A tryptophan, with the largest ring system of any amino acid, sits on a β-strand of the target, a C2 domain-containing protein from Acereae. The binder is a 68-residue miniprotein with two strands followed by two helices. All structures and binding effects described here are computed rather than measured.

Target sequence: MQVPRRLYNMNGYNLRAKKNKTIDNNYDLALSLTVHYADDIENPKCYPSILVDNRIYYVACSISPGAGIQFNTNLVKGLPDPAWKQNFRIWLDDLLHNYTFIYVEVIRLYSTSDPGTSNGNVVVGRAKIPMPNKVSRKKEGRFGLIRSDEKGGWRPEGHIAVSMEIVRIDN

Starting binder: MEEKMKVDENFVFFHGGTRFIIQIDGELTKEEIREEIKELEDLLKKHKFPKKIEKVINRLIEKLKSFV

Computed backbone of the complex, before any changes:
Amino acid sequence: MQVPRRLYNMNGYNLRAKKNKTIDNNYDLALSLTVHYADDIENPKCYPSILVDNRIYYVACSISPGAGIQFNTNLVKGLPDPAWKQNFRIWLDDLLHNYTFIYVEVIRLYSTSDPGTSNGNVVVGRAKIPMPNKVSRKKEGRFGLIRSDEKGGWRPEGHIAVSMEIVRIDN
Amino acid sequence: MEEKMKVDENFVFFHGGTRFIIQIDGELTKEEIREEIKELEDLLKKHKFPKKIEKVINRLIEKLKSFV
């Protein structure tokens, strides 16, 4: 499976950016976000066969508020656990006042050889992670993932390891 | 045997109401790195970014050039 590395420049309206056009964007601060790995996802007891060895995972990230701020990790294999080890540097307009959470979704990619994805990509788990509120305060940990079941209930589904820090970009 | 270099450079920023995502991540051959350099140079030609963003992109280009 090829891992995409080419980025597209995205053109479009960011409703938050329109509301803030009278405020100069200050590029002195950035969020440094590292998506390390997920573990204990998709319990082997529920899937004891080798079918799990072909599974491909990515993390969809969204910064709240401002649902137009979305980006994804690369695709990785899930064995032994999916490890992205991917750092993002994100410049936002007023990073310390406008954004309080990052939402992450661990997604298993559709595959013709994976019957669990017959209806498309599968959201394996979600987390809502508070952003750091101070410059140079690193926040890191393993954050619990929550998975919806078919009956509308929710259950724990492993963890995602994430590090975050607001850093100052020098001139 | 083709030599590959590990690269982990991912940037997200806003300019002129447009979201830009630069994601160069993985183990890349020299030719793949040259392709990324070209795309970054084209990006700089297409847009007039703020000085700080332009500096970041130029530093990324310089880093990538050091691999080839």

The starting binder, which cannot be placed reliably on the target, is the first running best. Each design adds substitutions to the running best and is compared with it.

## Design 1: F20Y + E39L

F20Y + E39L leaves predicted binding essentially unchanged. One substitution adds a hydroxyl to a ring on strand 2, and the other removes a charge from helix 1. The binder still has no dependable placement, and neither is kept.

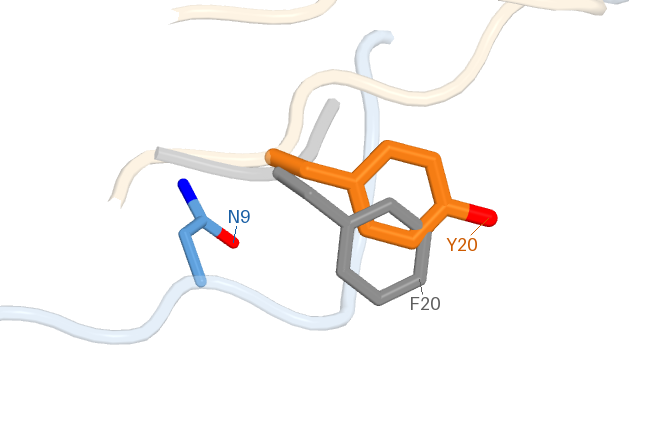
F20Y near target N9, with the old side chain in gray, the new one in orange and the target's residues in blue. Each close-up shows one of several predicted models, with close polar atoms joined by dashes; a bond that most other predictions lack is treated as absent in the text.

## Design 2: L43F

With L43F, the binder is expected to bind about as well as before. An aromatic ring at this point in helix 1 does not settle it on the target, so leucine stays.

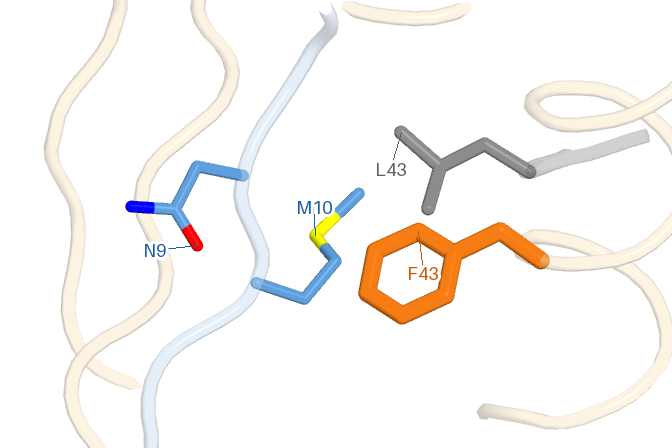
L43F with target N9 and M10.

## Design 3: I22L

I22L is expected to give a weaker binder. It only moves a branch point in a strand 2 side chain, and there are no trustworthy contacts to explain the loss. Isoleucine is retained.

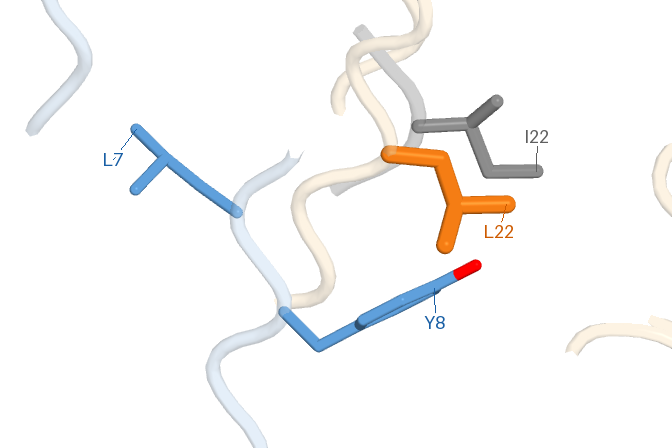
I22L with target L7 and Y8.

## Design 4: I24Q + K52R

The modelled interface deteriorates with I24Q + K52R. Strand 2 trades a hydrophobic side chain for a polar one, while helix 2 keeps its positive charge. The placement remains too uncertain to suggest a cause, and both are dropped.

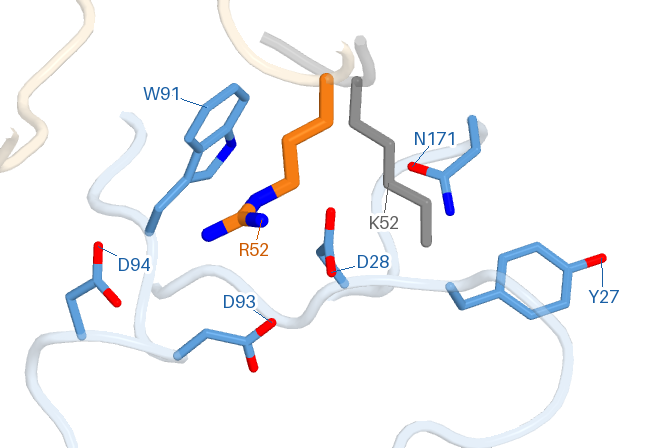
K52R with target Y27, D28, W91, D93, D94 and N171.

## Design 5: F11M

With F11M, the modelled interface improves, giving a new running best. The binder now takes a well-defined position, with its M11, on strand 1, lying against target W91. A flexible methionine may fit the broad indole where a rigid phenyl ring cannot.

On either side, binder N10 and V12 form backbone hydrogen bonds with the target strand carrying R89 and W91, as neighbouring strands do in a β-sheet.

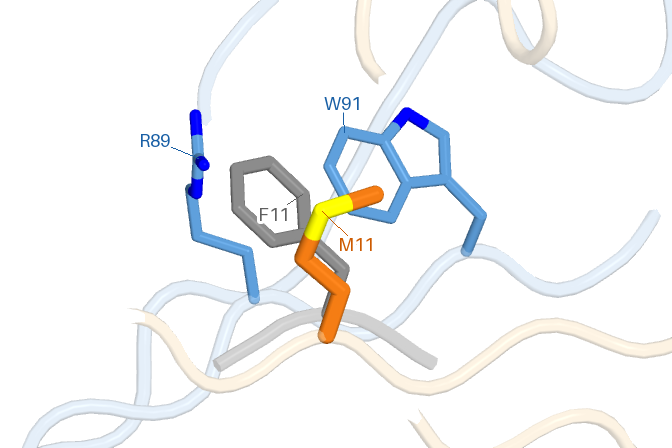
F11M with target R89 and W91.

## Design 6: F13V + L28A

F13V + L28A is expected to be a weaker binder. In the running best, F13 on strand 1 rests against target W91, and L28 in a loop meets target R5. Shortening both removes nonpolar surface, which may be why the placement becomes uncertain again. Either could be responsible, and neither is kept.

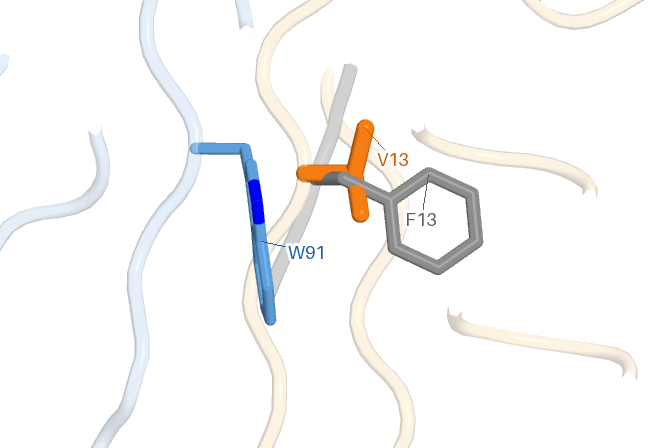
F13V with target W91.

## Design 7: N10F + R19A + E35Q

After N10F + R19A + E35Q, the modelled interface deteriorates. Before the change, binder N10 on strand 1 hydrogen-bonds to target Q86 and the backbone of N87, while binder R19 on strand 2 bonds to the target backbone at G68 and Q70. Binder E35, on helix 1, has no lasting partner.

Phenylalanine and alanine side chains cannot supply those bonds, a plausible reason why the binder loses its defined position. All three substitutions are discarded.

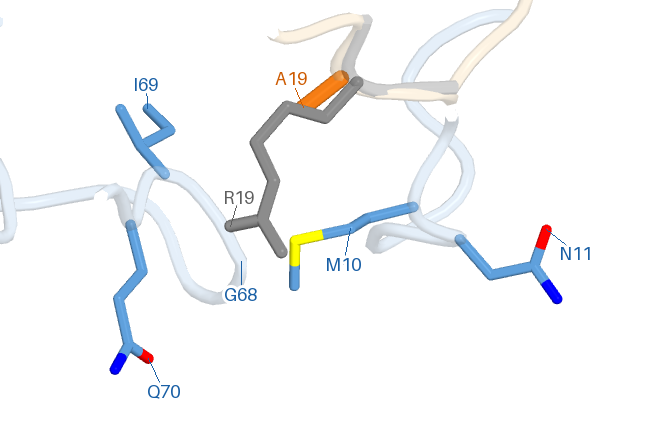
R19A, laid onto the earlier design's pose, with target M10, N11, G68, I69 and Q70.

## Design 8: T18K + R19V

T18K + R19V is expected to be a stronger binder and becomes the running best. On strand 2, V19 gives up arginine's hydrogen bonds to target G68 and Q70, but keeps the backbone bond to target M10 and now meets target Y13. Binder K18, like the threonine before it, only grazes the target.

Elsewhere, binder F14 gains contact with target I63 and I90, and binder E39 forms a salt bridge with target R6, although binder I53 leaves target W91. Arginine is evidently dispensable here. A β-branched valine may support the strand, but its effect cannot be separated from that of T18K.

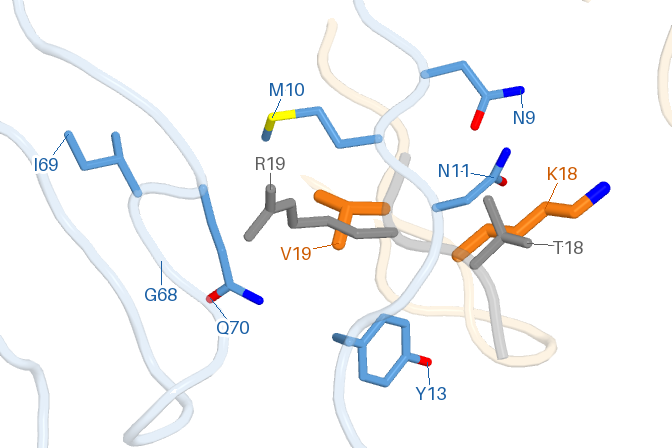
T18K + R19V with target N9, M10, N11, Y13, G68, I69 and Q70.

## Design 9: V12S + G17N + K18A

The modelled interface deteriorates sharply with V12S + G17N + K18A, and the binder can no longer be placed reliably. Its V12 had nestled against target F71 and I90, a hydrophobic patch poorly suited to serine's hydroxyl. Binder G17 and K18 made only glancing contacts, though replacing a loop glycine may also strain the turn between the strands. The running best stands.

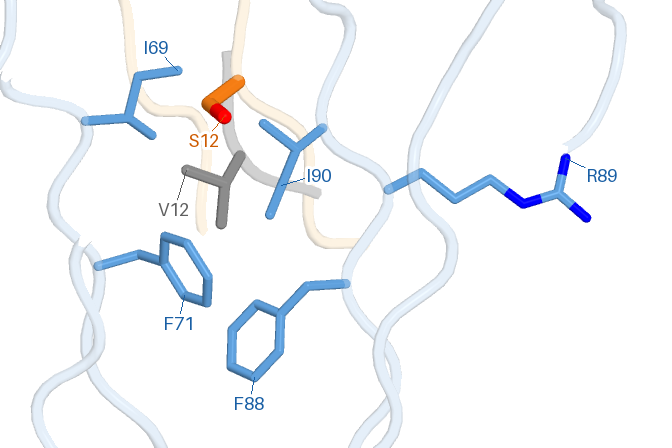
V12S with target I69, F71, F88, R89 and I90.

## Design 10: M11Y

M11Y is expected to give a weaker binder. Tyrosine still lies against target W91, but the salt bridges from binder E9 to target R89 and from binder E39 to target R6 disappear. Both phenylalanine and tyrosine have now fared worse than methionine, suggesting that a ring here disturbs how the strand seats. Methionine stays.

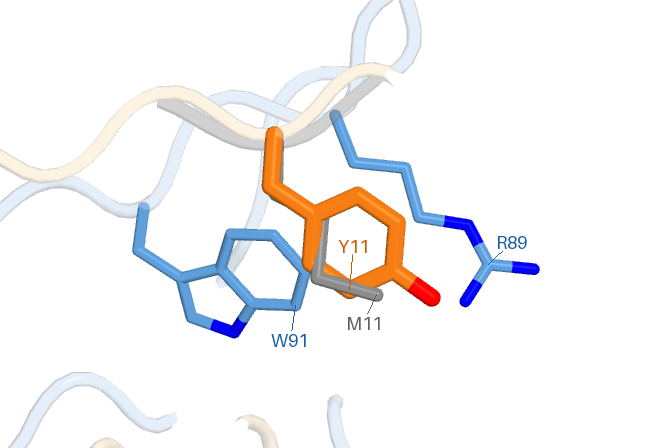
M11Y with target R89 and W91.

## Design 11: I21T + L28K

With I21T + L28K, the modelled interface improves, and both are carried forward. On strand 2, I21 had a backbone hydrogen bond with target Y8 and leaned on target F71, whereas threonine only brushes that area. In the loop, K28 gives up leucine's contact with target R5. These losses do not explain the gain.

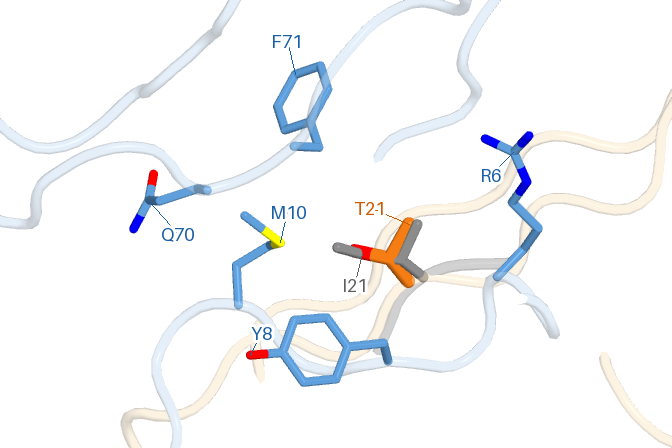
I21T with target R6, Y8, M10, Q70 and F71.

## Design 12: G16M + V19A + E39I

G16M + V19A + E39I is expected to be a much weaker binder and is set aside. Previously, loop residue G16 skimmed target R16, binder V19 lightly met target N9, N11 and Q70, and binder E39 rested on target L7. Now there is no clear placement. Losing a flexible glycine and a strand-favoring valine might destabilize the hairpin, though no substitution is tested alone.

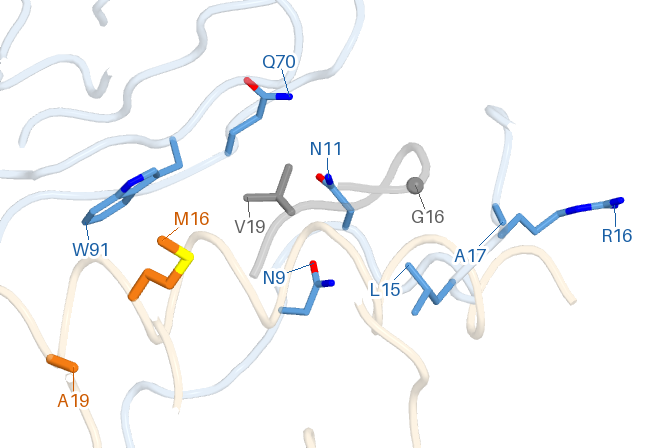
G16M + V19A, laid onto the earlier design's pose, with target residues including N9, N11, R16 and Q70.

## Design 13: M11L + F14K + D25S

The modelled interface improves with M11L + F14K + D25S, making this the running best. Binder L11 covers target R89 as well as W91. Further along strand 1, K14 exchanges phenylalanine's packing against target I63, Q70, I90 and L92 for a salt bridge with target D93. On strand 2, S25 preserves aspartate's hydrogen bonds to target N74 and Q86.

The binder also shifts. Its D8 gains a hydrogen bond to the backbone of target N87 and its V19 meets target I69, while its H15 and R59 lose bonds to target Y27 and N171, respectively. The charge pairing and the leucine's fit may both help, but the credit belongs to the set.

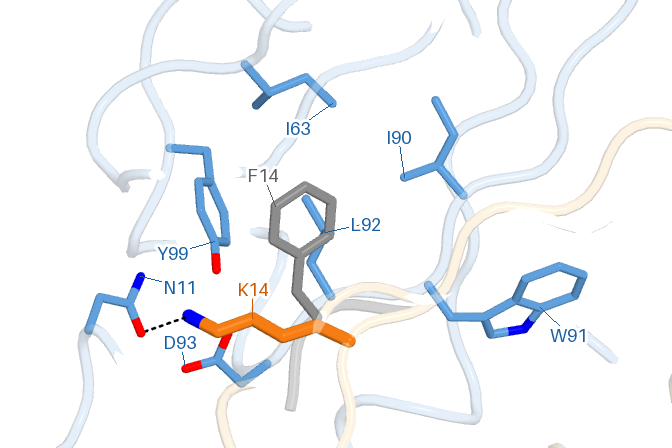
F14K with target N11, I63, I90, W91, L92, D93 and Y99.

## Design 14: E36Y + V56F

E36Y + V56F is expected to be a far weaker binder. On helix 1, Y36 reaches target L7, where glutamate had no stable contact. On helix 2, however, F56 loses valine's contact with target W91 and merely grazes target R89. The binder moves, its K52 leaving target Y27 for W91 and the backbone of I169. Phenylalanine may be too bulky for the space beside the tryptophan, although the tyrosine could also be at fault. Neither is kept.

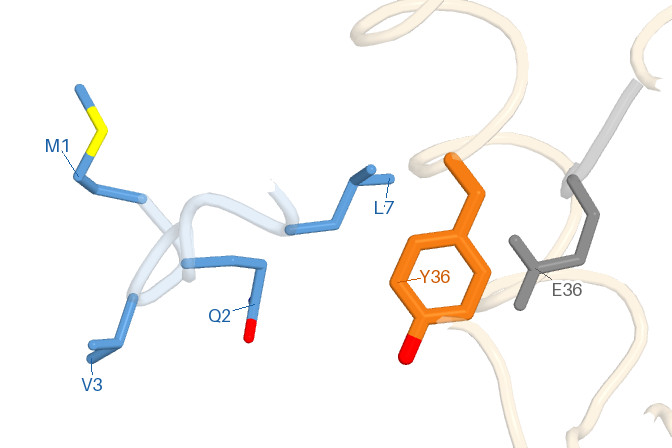
E36Y with target M1, Q2, V3 and L7.

## Design 15: D8Q + N10F

With D8Q + N10F, the modelled interface deteriorates greatly. Both strand 1 positions lose their hydrogen bonds to the backbone of target N87. Binder F10 finds target F71 and F88, but no longer pairs its backbone with target R89.

As the binder shifts, its K52 meets target D28, but its E9 and L11 leave target R89 and its V12 leaves target F71. Aromatic contact seems a poor exchange for the polar bonds that align the strands, and the pair is rejected.

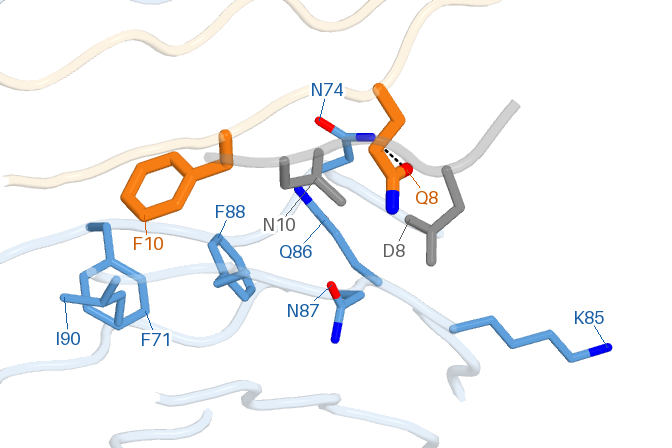
D8Q + N10F with target residues including F71, Q86, N87 and F88.

## Design 16: N10I + E39H

A much weaker binder is expected from N10I + E39H. Binder I10 keeps the backbone bond with target R89, but loses the hydrogen bond to target N87 and the contact with F88. Binder position 39 has no steady partner before or after.

The binder shifts, and its D8, E9 and V12 part from target N87, R89 and F71, respectively. This again points toward asparagine's amide as an aid to seating strand 1. The running best is unchanged.

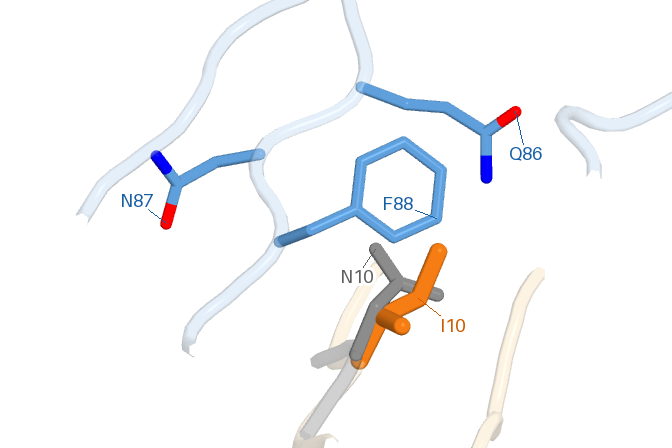
N10I with target Q86, N87 and F88.

## Design 17: E36A + V56A + R59E

With E36A + V56A + R59E, the modelled interface improves, and all three are kept. On helix 1, A36 gains contact with target L7. On helix 2, A56 still touches target W91, while E59 loses arginine's faint contact with target D170.

The binder resettles, and its K52 and K55 hydrogen-bond to the target backbone at I169 and N171, respectively. In exchange, binder F13 loses its packing and K14 its backbone bond with target W91, and binder S25 loses a side-chain bond to target N74. A smaller residue at 56 may let helix 2 sit more favorably, though its effect is not isolated.

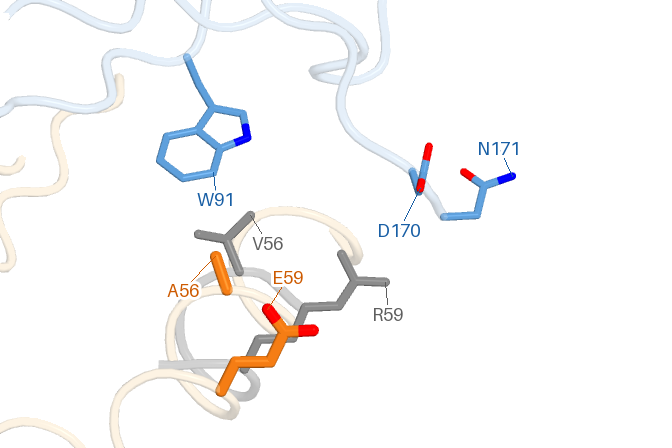
V56A + R59E with target W91, D170 and N171.

## The resulting binder

Design 17 is the best overall. It has a confidently predicted interface and is expected to be a far stronger binder than the start, from which it differs by F11L + F14K + T18K + R19V + I21T + D25S + L28K + E36A + V56A + R59E.

Final binder: MEEKMKVDENLVFKHGGKVFTIQISGEKTKEEIREAIKELEDLLKKHKFPKKIEKAINELIEKLKSFV

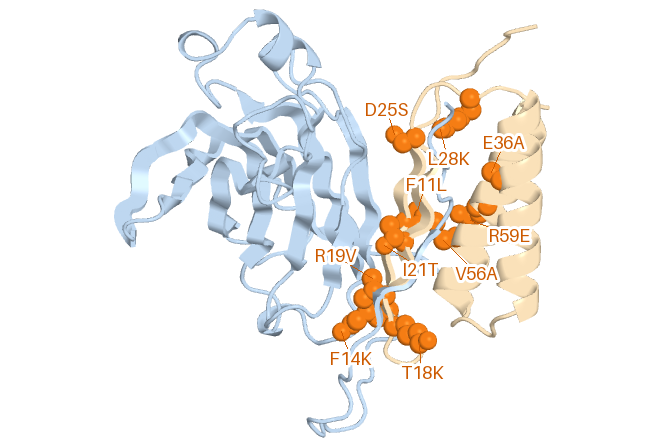
The final complex, with the target in pale blue, the binder in pale orange and the side chains that differ from the start as orange spheres.

## What the target wants

The predictions favor a binder whose first strand pairs with the target strand running from Q86 to W91. Binder D8 and N10 offer short polar side chains to the target backbone, and V12 supplies a hydrophobic group for target F71 and I90. Binder E9 and K14 complement the charges of target R89 and D93. At binder position 11, beside target W91, single substitutions favor methionine over aromatic rings, and leucine also serves in combination.

Around this core, the evidence comes from grouped substitutions and is less certain. It favors valine at binder position 19, against target I69, and small side chains at 36 and 56, against target L7 and W91. On helix 2, hydrophobic I53 covers target Y27 and W91, K52 pairs with target D28, and both K52 and K55 bond to the target's C-terminal backbone.

The predictions disfavor designs with an aromatic ring at binder position 11, a hydrophobic residue at 10, serine at 12, alanine at 19, large rings at 36 and 56, or replacements for the loop glycines at 16 and 17. Added hydrophobic bulk appears to count for less on this target than keeping the paired strands and their polar contacts in place.